# Side-chain substitutions in a minibinder for a citrate lyase subunit beta-like protein

The starting design was a 65-residue minibinder set against a citrate lyase subunit beta-like protein from Cupriavidus basilensis, possibly a single domain of it. The structures and binding effects described here all came from prediction, and none was measured.

Target sequence: MAAAAIARSYLFVPANRPERFAKANASGAHAVILDLEDAVSDKDKCRARGLLEAYLANGGSGMVRINATQTEWFEGDVRLGREQGVTGIVLPKAESAADVALVARHLRARR

Starting binder sequence: MKTYKVSKEAAIDANGEPYPAFLILEEGKTSGKVYLLEAKTMEDLEEQLEEWAKNQHPKVKLIRV

A model of the two together, with the target as the first chain:
Amino acid sequence: MAAAAIARSYLFVPANRPERFAKANASGAHAVILDLEDAVSDKDKCRARGLLEAYLANGGSGMVRINATQTEWFEGDVRLGREQGVTGIVLPKAESAADVALVARHLRARR
Amino acid sequence: MKTYKVSKEAAIDANGEPYPAFLILEEGKTSGKVYLLEAKTMEDLEEQLEEWAKNQHPKVKLIRV
Repeated sequence: MAAAAIARSYLFVPANRPERFAKANASGAHAVILDLEDAVSDKDKCRARGLLEAYLANGGSGMVRINATQTEWFEGDVRLGREQGVTGIVLPKAESAADVALVARHLRARR
Repeated sequence: MKTYKVSKEAAIDANGEPYPAFLILEEGKTSGKVYLLEAKTMEDLEEQLEEWAKNQHPKVKLIRV
């Protein structure tokens, strides 16, 4: 709905750079994607999730790109969909409708 | 001429509604401006990508990843 009426450009911010989250949202861009996937090294993904959780718990907002369902990080990442500030999730490499439905369930759980 | 990487994603909105999507990021970049295209069908999404590319000046090269 909003995507068709608003510019489709986003600011893409690695989730392991929390000092950039609030500035990105305040920059006048209409949307921010906080990335746990390709912009964050494997060894840093769990720590990045923790930083993103803290940001969201303190009233932060944005879309989140999580790691694919086939990865060890998915189970922890998808729970972020329950946070009030998450405006949507980008799921890479989805293999089935079941993968998408699981993500959707988390988003619906708090909204 | 700029080169953009295009990845196929699923975008799920705040209400849990899913859409096929393309994430478009300039090659060589890991942050900054990206484009997210989404549509109700893959057919519509592919048309949106074609239109997005046609509207870029100068012409762009797309790499599917």

The binder met the target strand to strand. Its first strand and the following loop hydrogen-bonded to the backbone of target T87, I89 and L91, while its third strand and the preceding loop paired with target R8, Y10 and F12. Each round made substitutions in the working design, the best binder up to that point, and was judged against it.

## Round 1: E9S and P18R

Binder E9, in the first strand, formed a salt bridge with target R65 and rested on V90 and P92. Binder P18, in the second strand, lay against target V100. Introduced into the working design, E9S and P18R produced no net change in predicted binding and were not kept.

S9 gave up the salt bridge, while R18 reached target V100, A101 and A104 but came near the like charge of R108. Binder K8 gained a backbone bond to target K93, and binder G16 lost its bond to R108. Gains and losses may have cancelled.

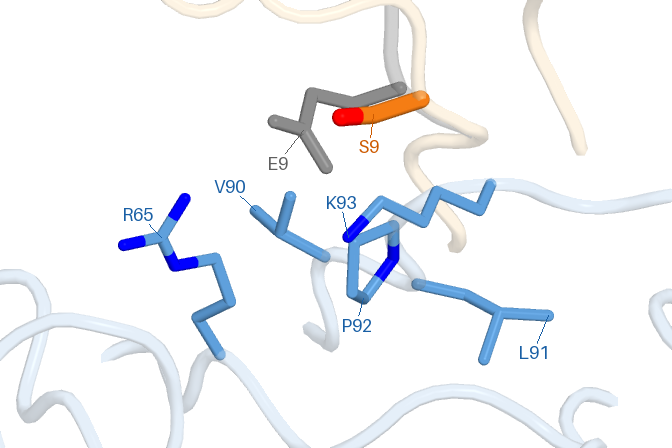
E9S beside target R65, V90 and P92, with the old side chain gray, the new one orange and target residues blue. In every panel, a dashed line is a polar contact in that particular model; the text follows the consensus of the predictions, so the two can differ.

## Round 2: I12W and D13Q

In the binder's first strand, I12 bonded to the backbone of target I89 and nestled against helix residues V103, A104 and L107. Its neighbor D13 only grazed target T87, G88 and L107. With I12W and D13Q, predicted binding worsened sharply.

W12 kept the backbone bond and spread onto target I89, L91 and V100, Q13 made only faint contacts, and binder G16 lost its bond to target R108. Tryptophan may have been too bulky between strand and helix, though its effect was not isolated.

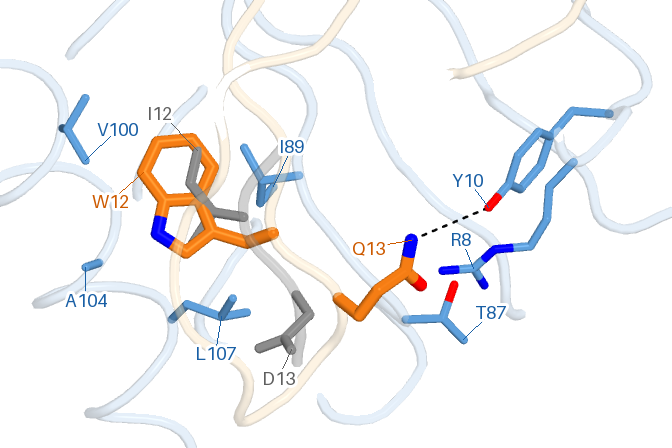
I12W and D13Q near target T87, I89, V100, A104 and L107.

## Round 3: P18K and L36E

Binder P18 touched target V100. Binder L36, in the third strand, bonded to the backbone of target R8 and leaned on Y10 and M63. Together, P18K and L36E pushed predicted binding far downward.

The binder could no longer be placed reliably. Since position 18 had accepted a positive charge in round 1, the likelier cause was a carboxylate on the largely nonpolar surface under position 36.

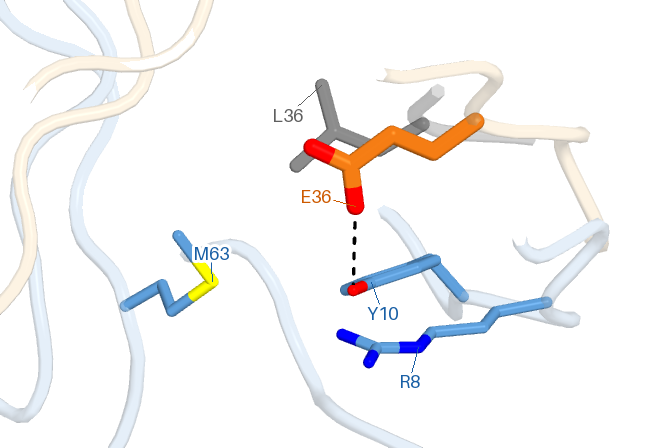
L36E with target R8, Y10 and M63.

## Round 4: E9Q and S31Y

Binder E9 paired with target R65, and binder S31, in the loop before the third strand, touched target P14. E9Q and S31Y produced no net change in modelled binding and were set aside.

Q9 stayed against target V90 and P92 without the salt bridge, and Y31 covered target F12 as well as P14. Either the salt bridge mattered little or the added aromatic contact made up for it.

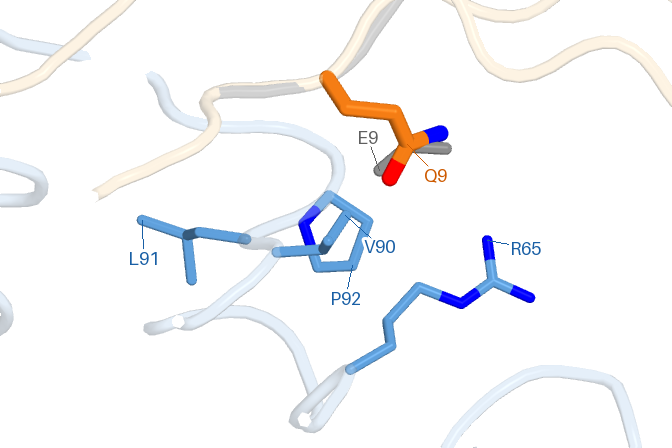
E9Q with target R65, V90, L91 and P92.

## Round 5: S31D and K33I

Binder S31 sat by target P14, and binder K33, in the third strand, lay against target S9. With S31D and K33I, predicted binding improved, and both entered the working design.

D31 kept the P14 contact and formed a salt bridge with target R20, while the new isoleucine settled against target H30. The loop's charge now complemented the target, and a β-branched residue generally suits a strand. Either could have supplied the gain.

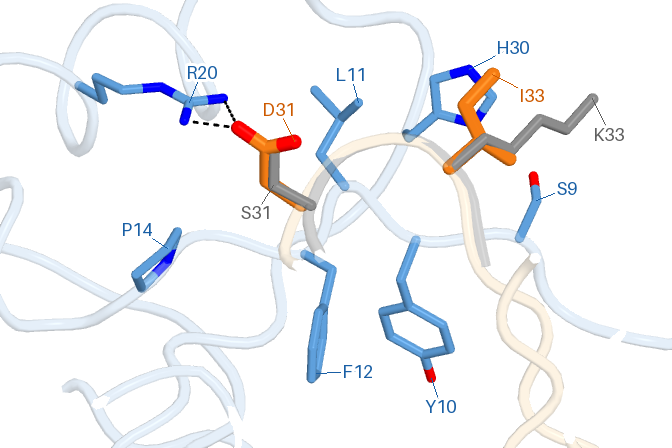
S31D and K33I among target S9, P14, R20 and H30.

## Round 6: L23F and G32N

Binder L23, in the second strand, touched target F12 and R65, and loop residue G32 bonded to the backbone of target F12. L23F and G32N drove predicted binding steeply down.

F23 shifted to target I33 and V90. N32 added contact with target F12, but binder D31 lost both P14 and its salt bridge to R20, and binder E9 lost target P92. The larger ring may have displaced the binder, or the loop may have needed glycine's flexibility.

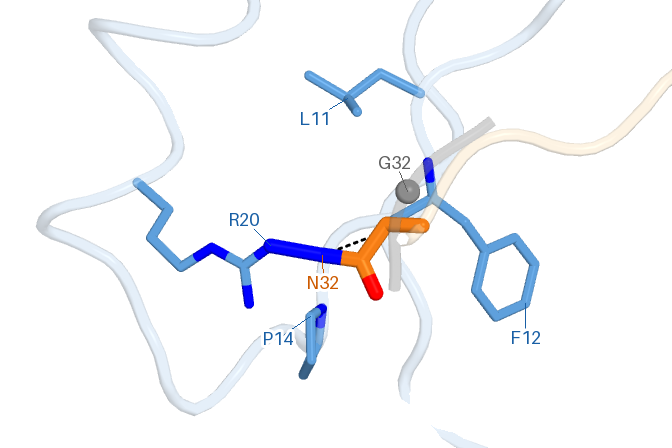
G32N near target L11, F12, P14 and R20.

## Round 7: D13N and Y35L

Binder D13 skimmed target T87, G88 and L107, and binder Y35, in the third strand, rested on target S9. D13N and Y35L yielded no net change in computed binding and were not carried forward.

N13 remained peripheral, and L35 moved to target A7 and R8. Binder E38, A39 and Q48 picked up contacts with target A5 and I6. These lay near the target's N-terminus, which may be too mobile to offer much.

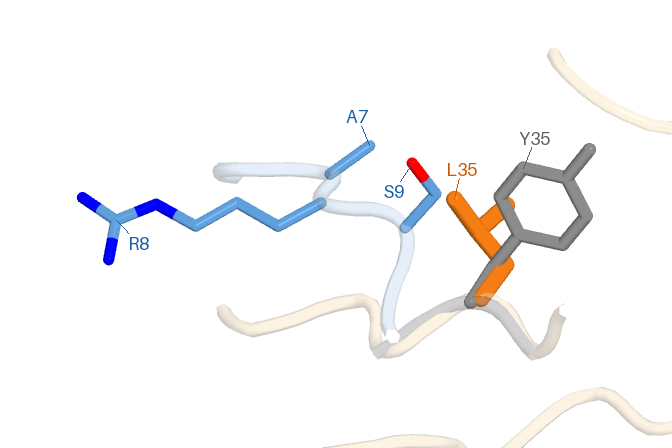
Y35L beside target A7, R8 and S9.

## Round 8: V34L and L36D

In the binder's third strand, V34 bonded to the backbone of target Y10 and pressed against Y10 and F12. Binder L36 bonded to target R8 and covered Y10 and M63. With V34L and L36D, predicted binding fell heavily.

Both positions lost their backbone pairing, although D36 made a hydrogen bond to target Y10. Binder D31 and I33 also lost target P14 and H30, respectively. Aspartate favors strands poorly and could not replace leucine's nonpolar contact, which plausibly loosened this edge, though V34L may have contributed.

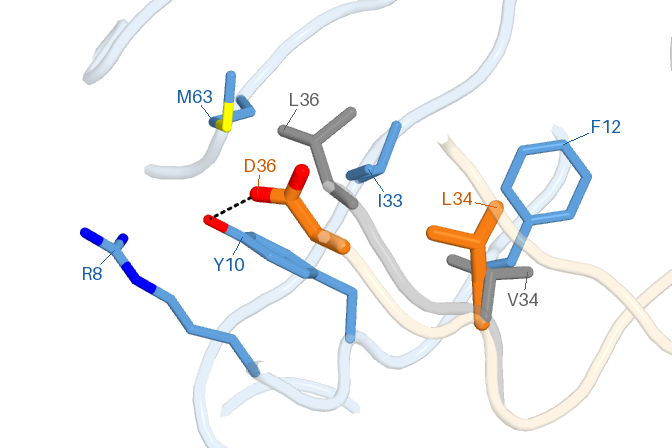
V34L and L36D with target R8, Y10, F12 and M63.

## Round 9: E9S and L36V

Binder E9 held its salt bridge to target R65, and binder L36 spanned target Y10 and M63. E9S and L36V moved predicted binding essentially nowhere, so the working design stood.

V36 lost target M63 but kept Y10 and the backbone bond to R8. S9 lost its salt bridge, while binder K5 formed one with target D38 and binder K8 bonded to the backbone of target K93. A smaller aliphatic residue at 36 apparently sufficed to preserve the strand pairing.

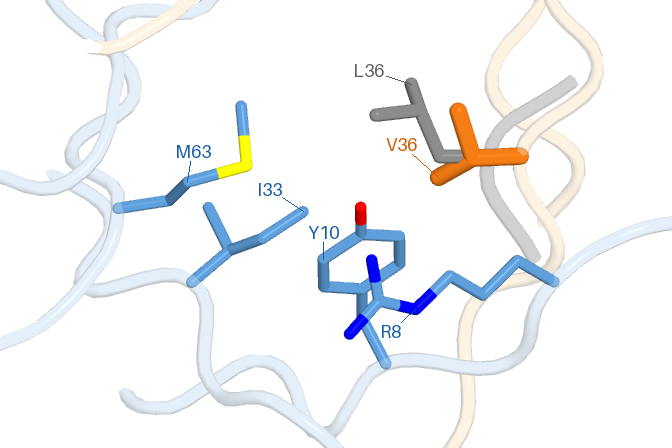
L36V with target R8, Y10 and M63.

## Round 10: A10G and A14Q

Binder A10, in the first strand, bonded to the backbone of target L91. Binder A14, in the following loop, sat against target T87 and hydrogen-bonded through its backbone to T87 and R110. A10G and A14Q produced a large loss in predicted binding.

No dependable bound arrangement emerged, leaving no contacts to interpret. Glycine may have weakened the strand, or glutamine may have crowded the loop.

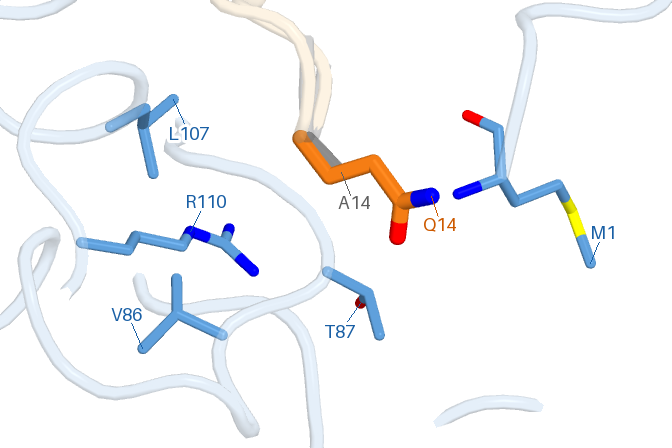
A14Q near target V86, T87, L107 and R110.

## Round 11: I33T and L36F

Binder I33 rested on target H30, and binder L36 on target Y10 and M63. With I33T and L36F, modelled binding became much worse.

T33 left H30 and only brushed target S9, Y10 and L11. F36 kept leucine's contacts and extended to target V90. The lost isoleucine contact, an oversized ring at 36, or both could have been responsible.

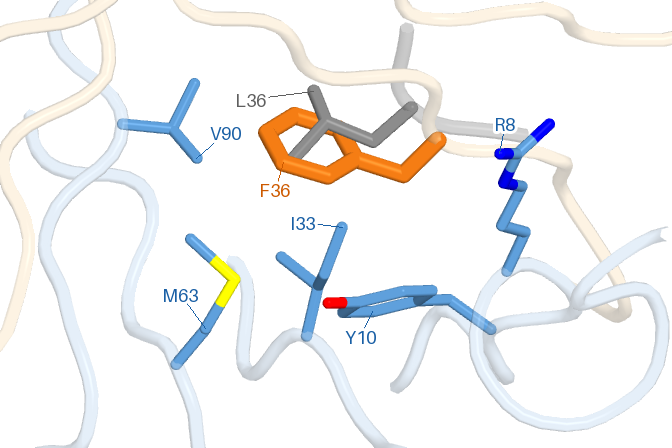
L36F with target R8, Y10, M63 and V90.

## Round 12: A14L and L36F

Binder A14 made backbone hydrogen bonds to target T87 and R110, and binder L36 lay over target Y10 and M63. A14L and L36F pushed predicted binding downward.

L14 touched target V86, T87 and R110 but lost alanine's hydrogen bonds. F36 additionally reached target I33 and V90, while the binder's own I33 lost target H30. Added bulk seemed to come at the expense of existing contacts.

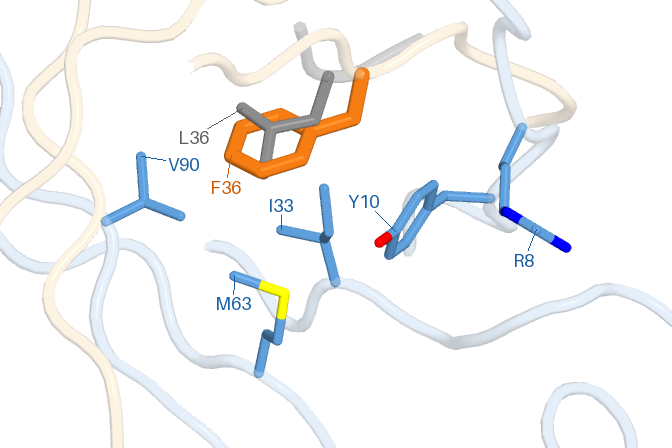
L36F among target Y10, I33, M63 and V90.

## Round 13: L36F and Q48M

Binder L36 bonded to the backbone of target R8 and touched Y10 and M63, while Q48, in the binder's helix, lay against target A5. L36F and Q48M produced a large drop in computed binding.

M48 moved to target A3 and A4. F36 again reached target V90, this time losing the bond to R8. Every L36F variant had now fared worse and lost the contact between binder position 33 and target H30, suggesting that the ring shifted the third strand, though it was never tried alone.

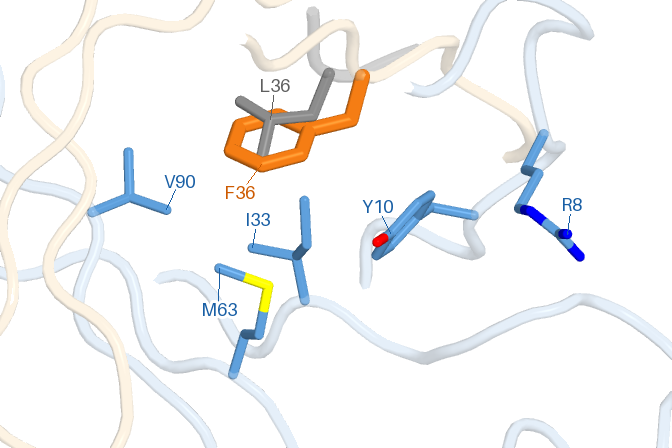
L36F beside target R8, Y10, M63 and V90.

## Round 14: G16D and V34E

Binder G16, in the second strand, hydrogen-bonded through its backbone to target R108, and binder V34 sat against target Y10 and F12. With G16D and V34E, predicted binding deteriorated severely.

The prediction settled on no trustworthy placement. Glutamate was probably a poor match for the aromatic surface, although replacing the glycine could also have strained the backbone.

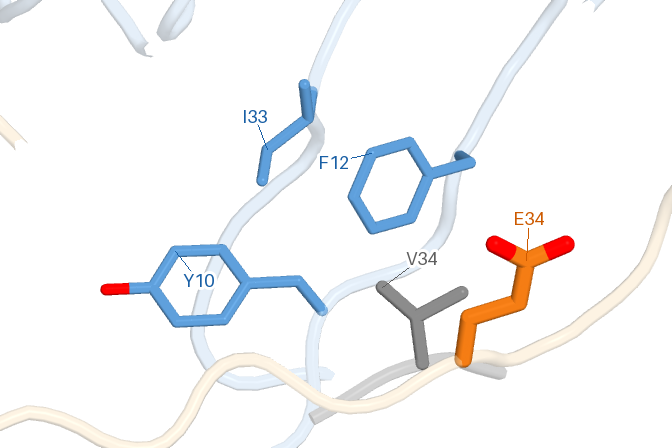
V34E with target Y10, F12 and I33.

## Round 15: A14G and L23F

Binder A14 rested on target T87, and binder L23 on target F12 and R65. A14G and L23F sent predicted binding far downward.

G14 kept its backbone bonds but lost the side-chain contact, and F23 again moved to target I33 and V90. Binder E17 gained a salt bridge to target R108. The resemblance to round 6 pointed toward F23 as a poor fit, without clearing the glycine.

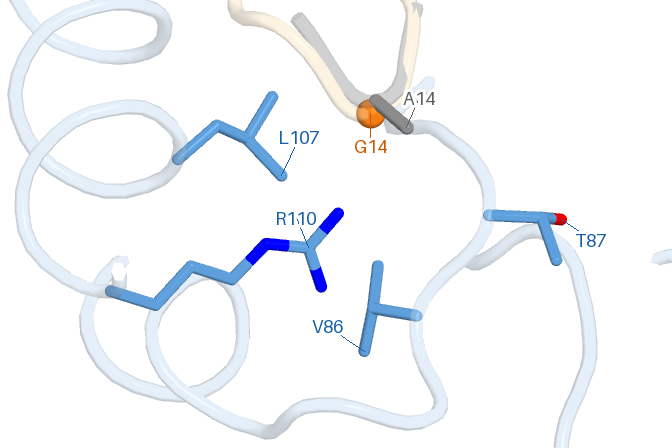
A14G near target V86, T87, L107 and R110.

## Round 16: K8L and L25M

Binder K8, in the first strand, made only glancing contact with target K93, as did binder L25, in the second strand, with target F12. K8L and L25M produced a gain in predicted binding, and both were kept.

M25 now lay firmly against target F12, plausibly because its longer, flexible side chain could reach the ring. L8 still only skirted target K93, but it removed a positive charge near that lysine. The two effects were not separated.

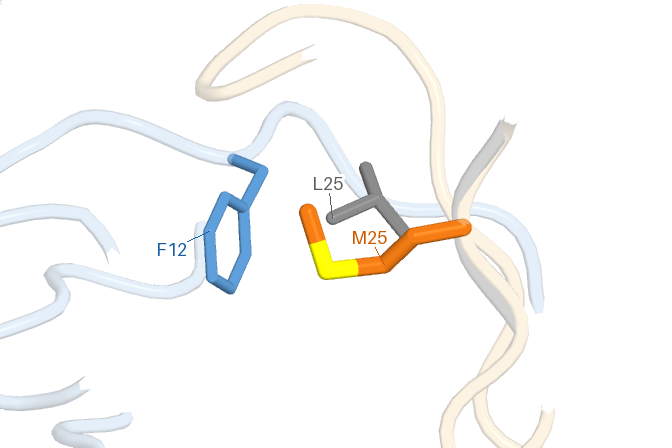
L25M beside target F12.

## The design with K8L, L25M, S31D and K33I

The round 16 design was the best overall. Its predicted binding was far better than that of the starting design, and its interface was modelled with confidence.

Final binder sequence: MKTYKVSLEAAIDANGEPYPAFLIMEEGKTDGIVYLLEAKTMEDLEEQLEEWAKNQHPKVKLIRV

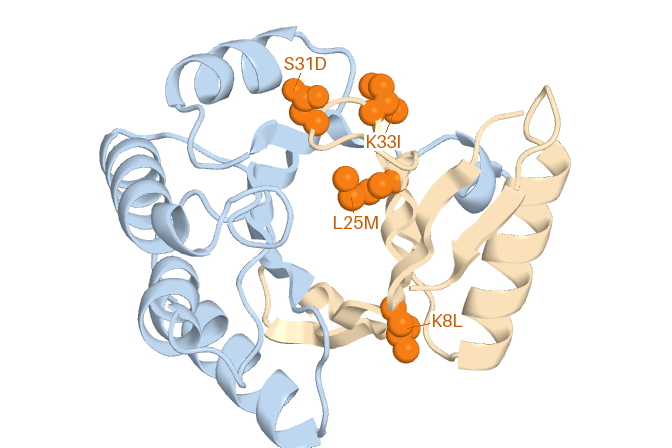
The whole final complex, with the target pale blue, the binder pale orange and the side chains that differ from the start as orange spheres.

## What the target wants from a binder

The predictions favored backbone pairing along both target strands: binder positions 10, 12 and 14 with target L91, I89 and T87, and binder positions 32, 34 and 36 with target F12, Y10 and R8. Around that frame they favored moderately sized nonpolar side chains, with isoleucine at 12 against the target helix, leucine at 23, valine at 34 over target Y10 and F12, and leucine or valine at 36. Alanine at 10 and 14 and glycine at 16 and 32 were best left in place.

The predicted gains came from aspartate at 31 facing target R20, together with isoleucine at 33 against target H30, and from methionine at 25 on target F12, together with leucine at 8. Binder positions 9 and 35 appeared tolerant.

The predictions disfavored designs with acidic residues at 34 or 36, or aromatic rings at 12, 23 or 36, even when those rings touched more of the target. Because substitutions always came in pairs, each preference for a single position remained an inference.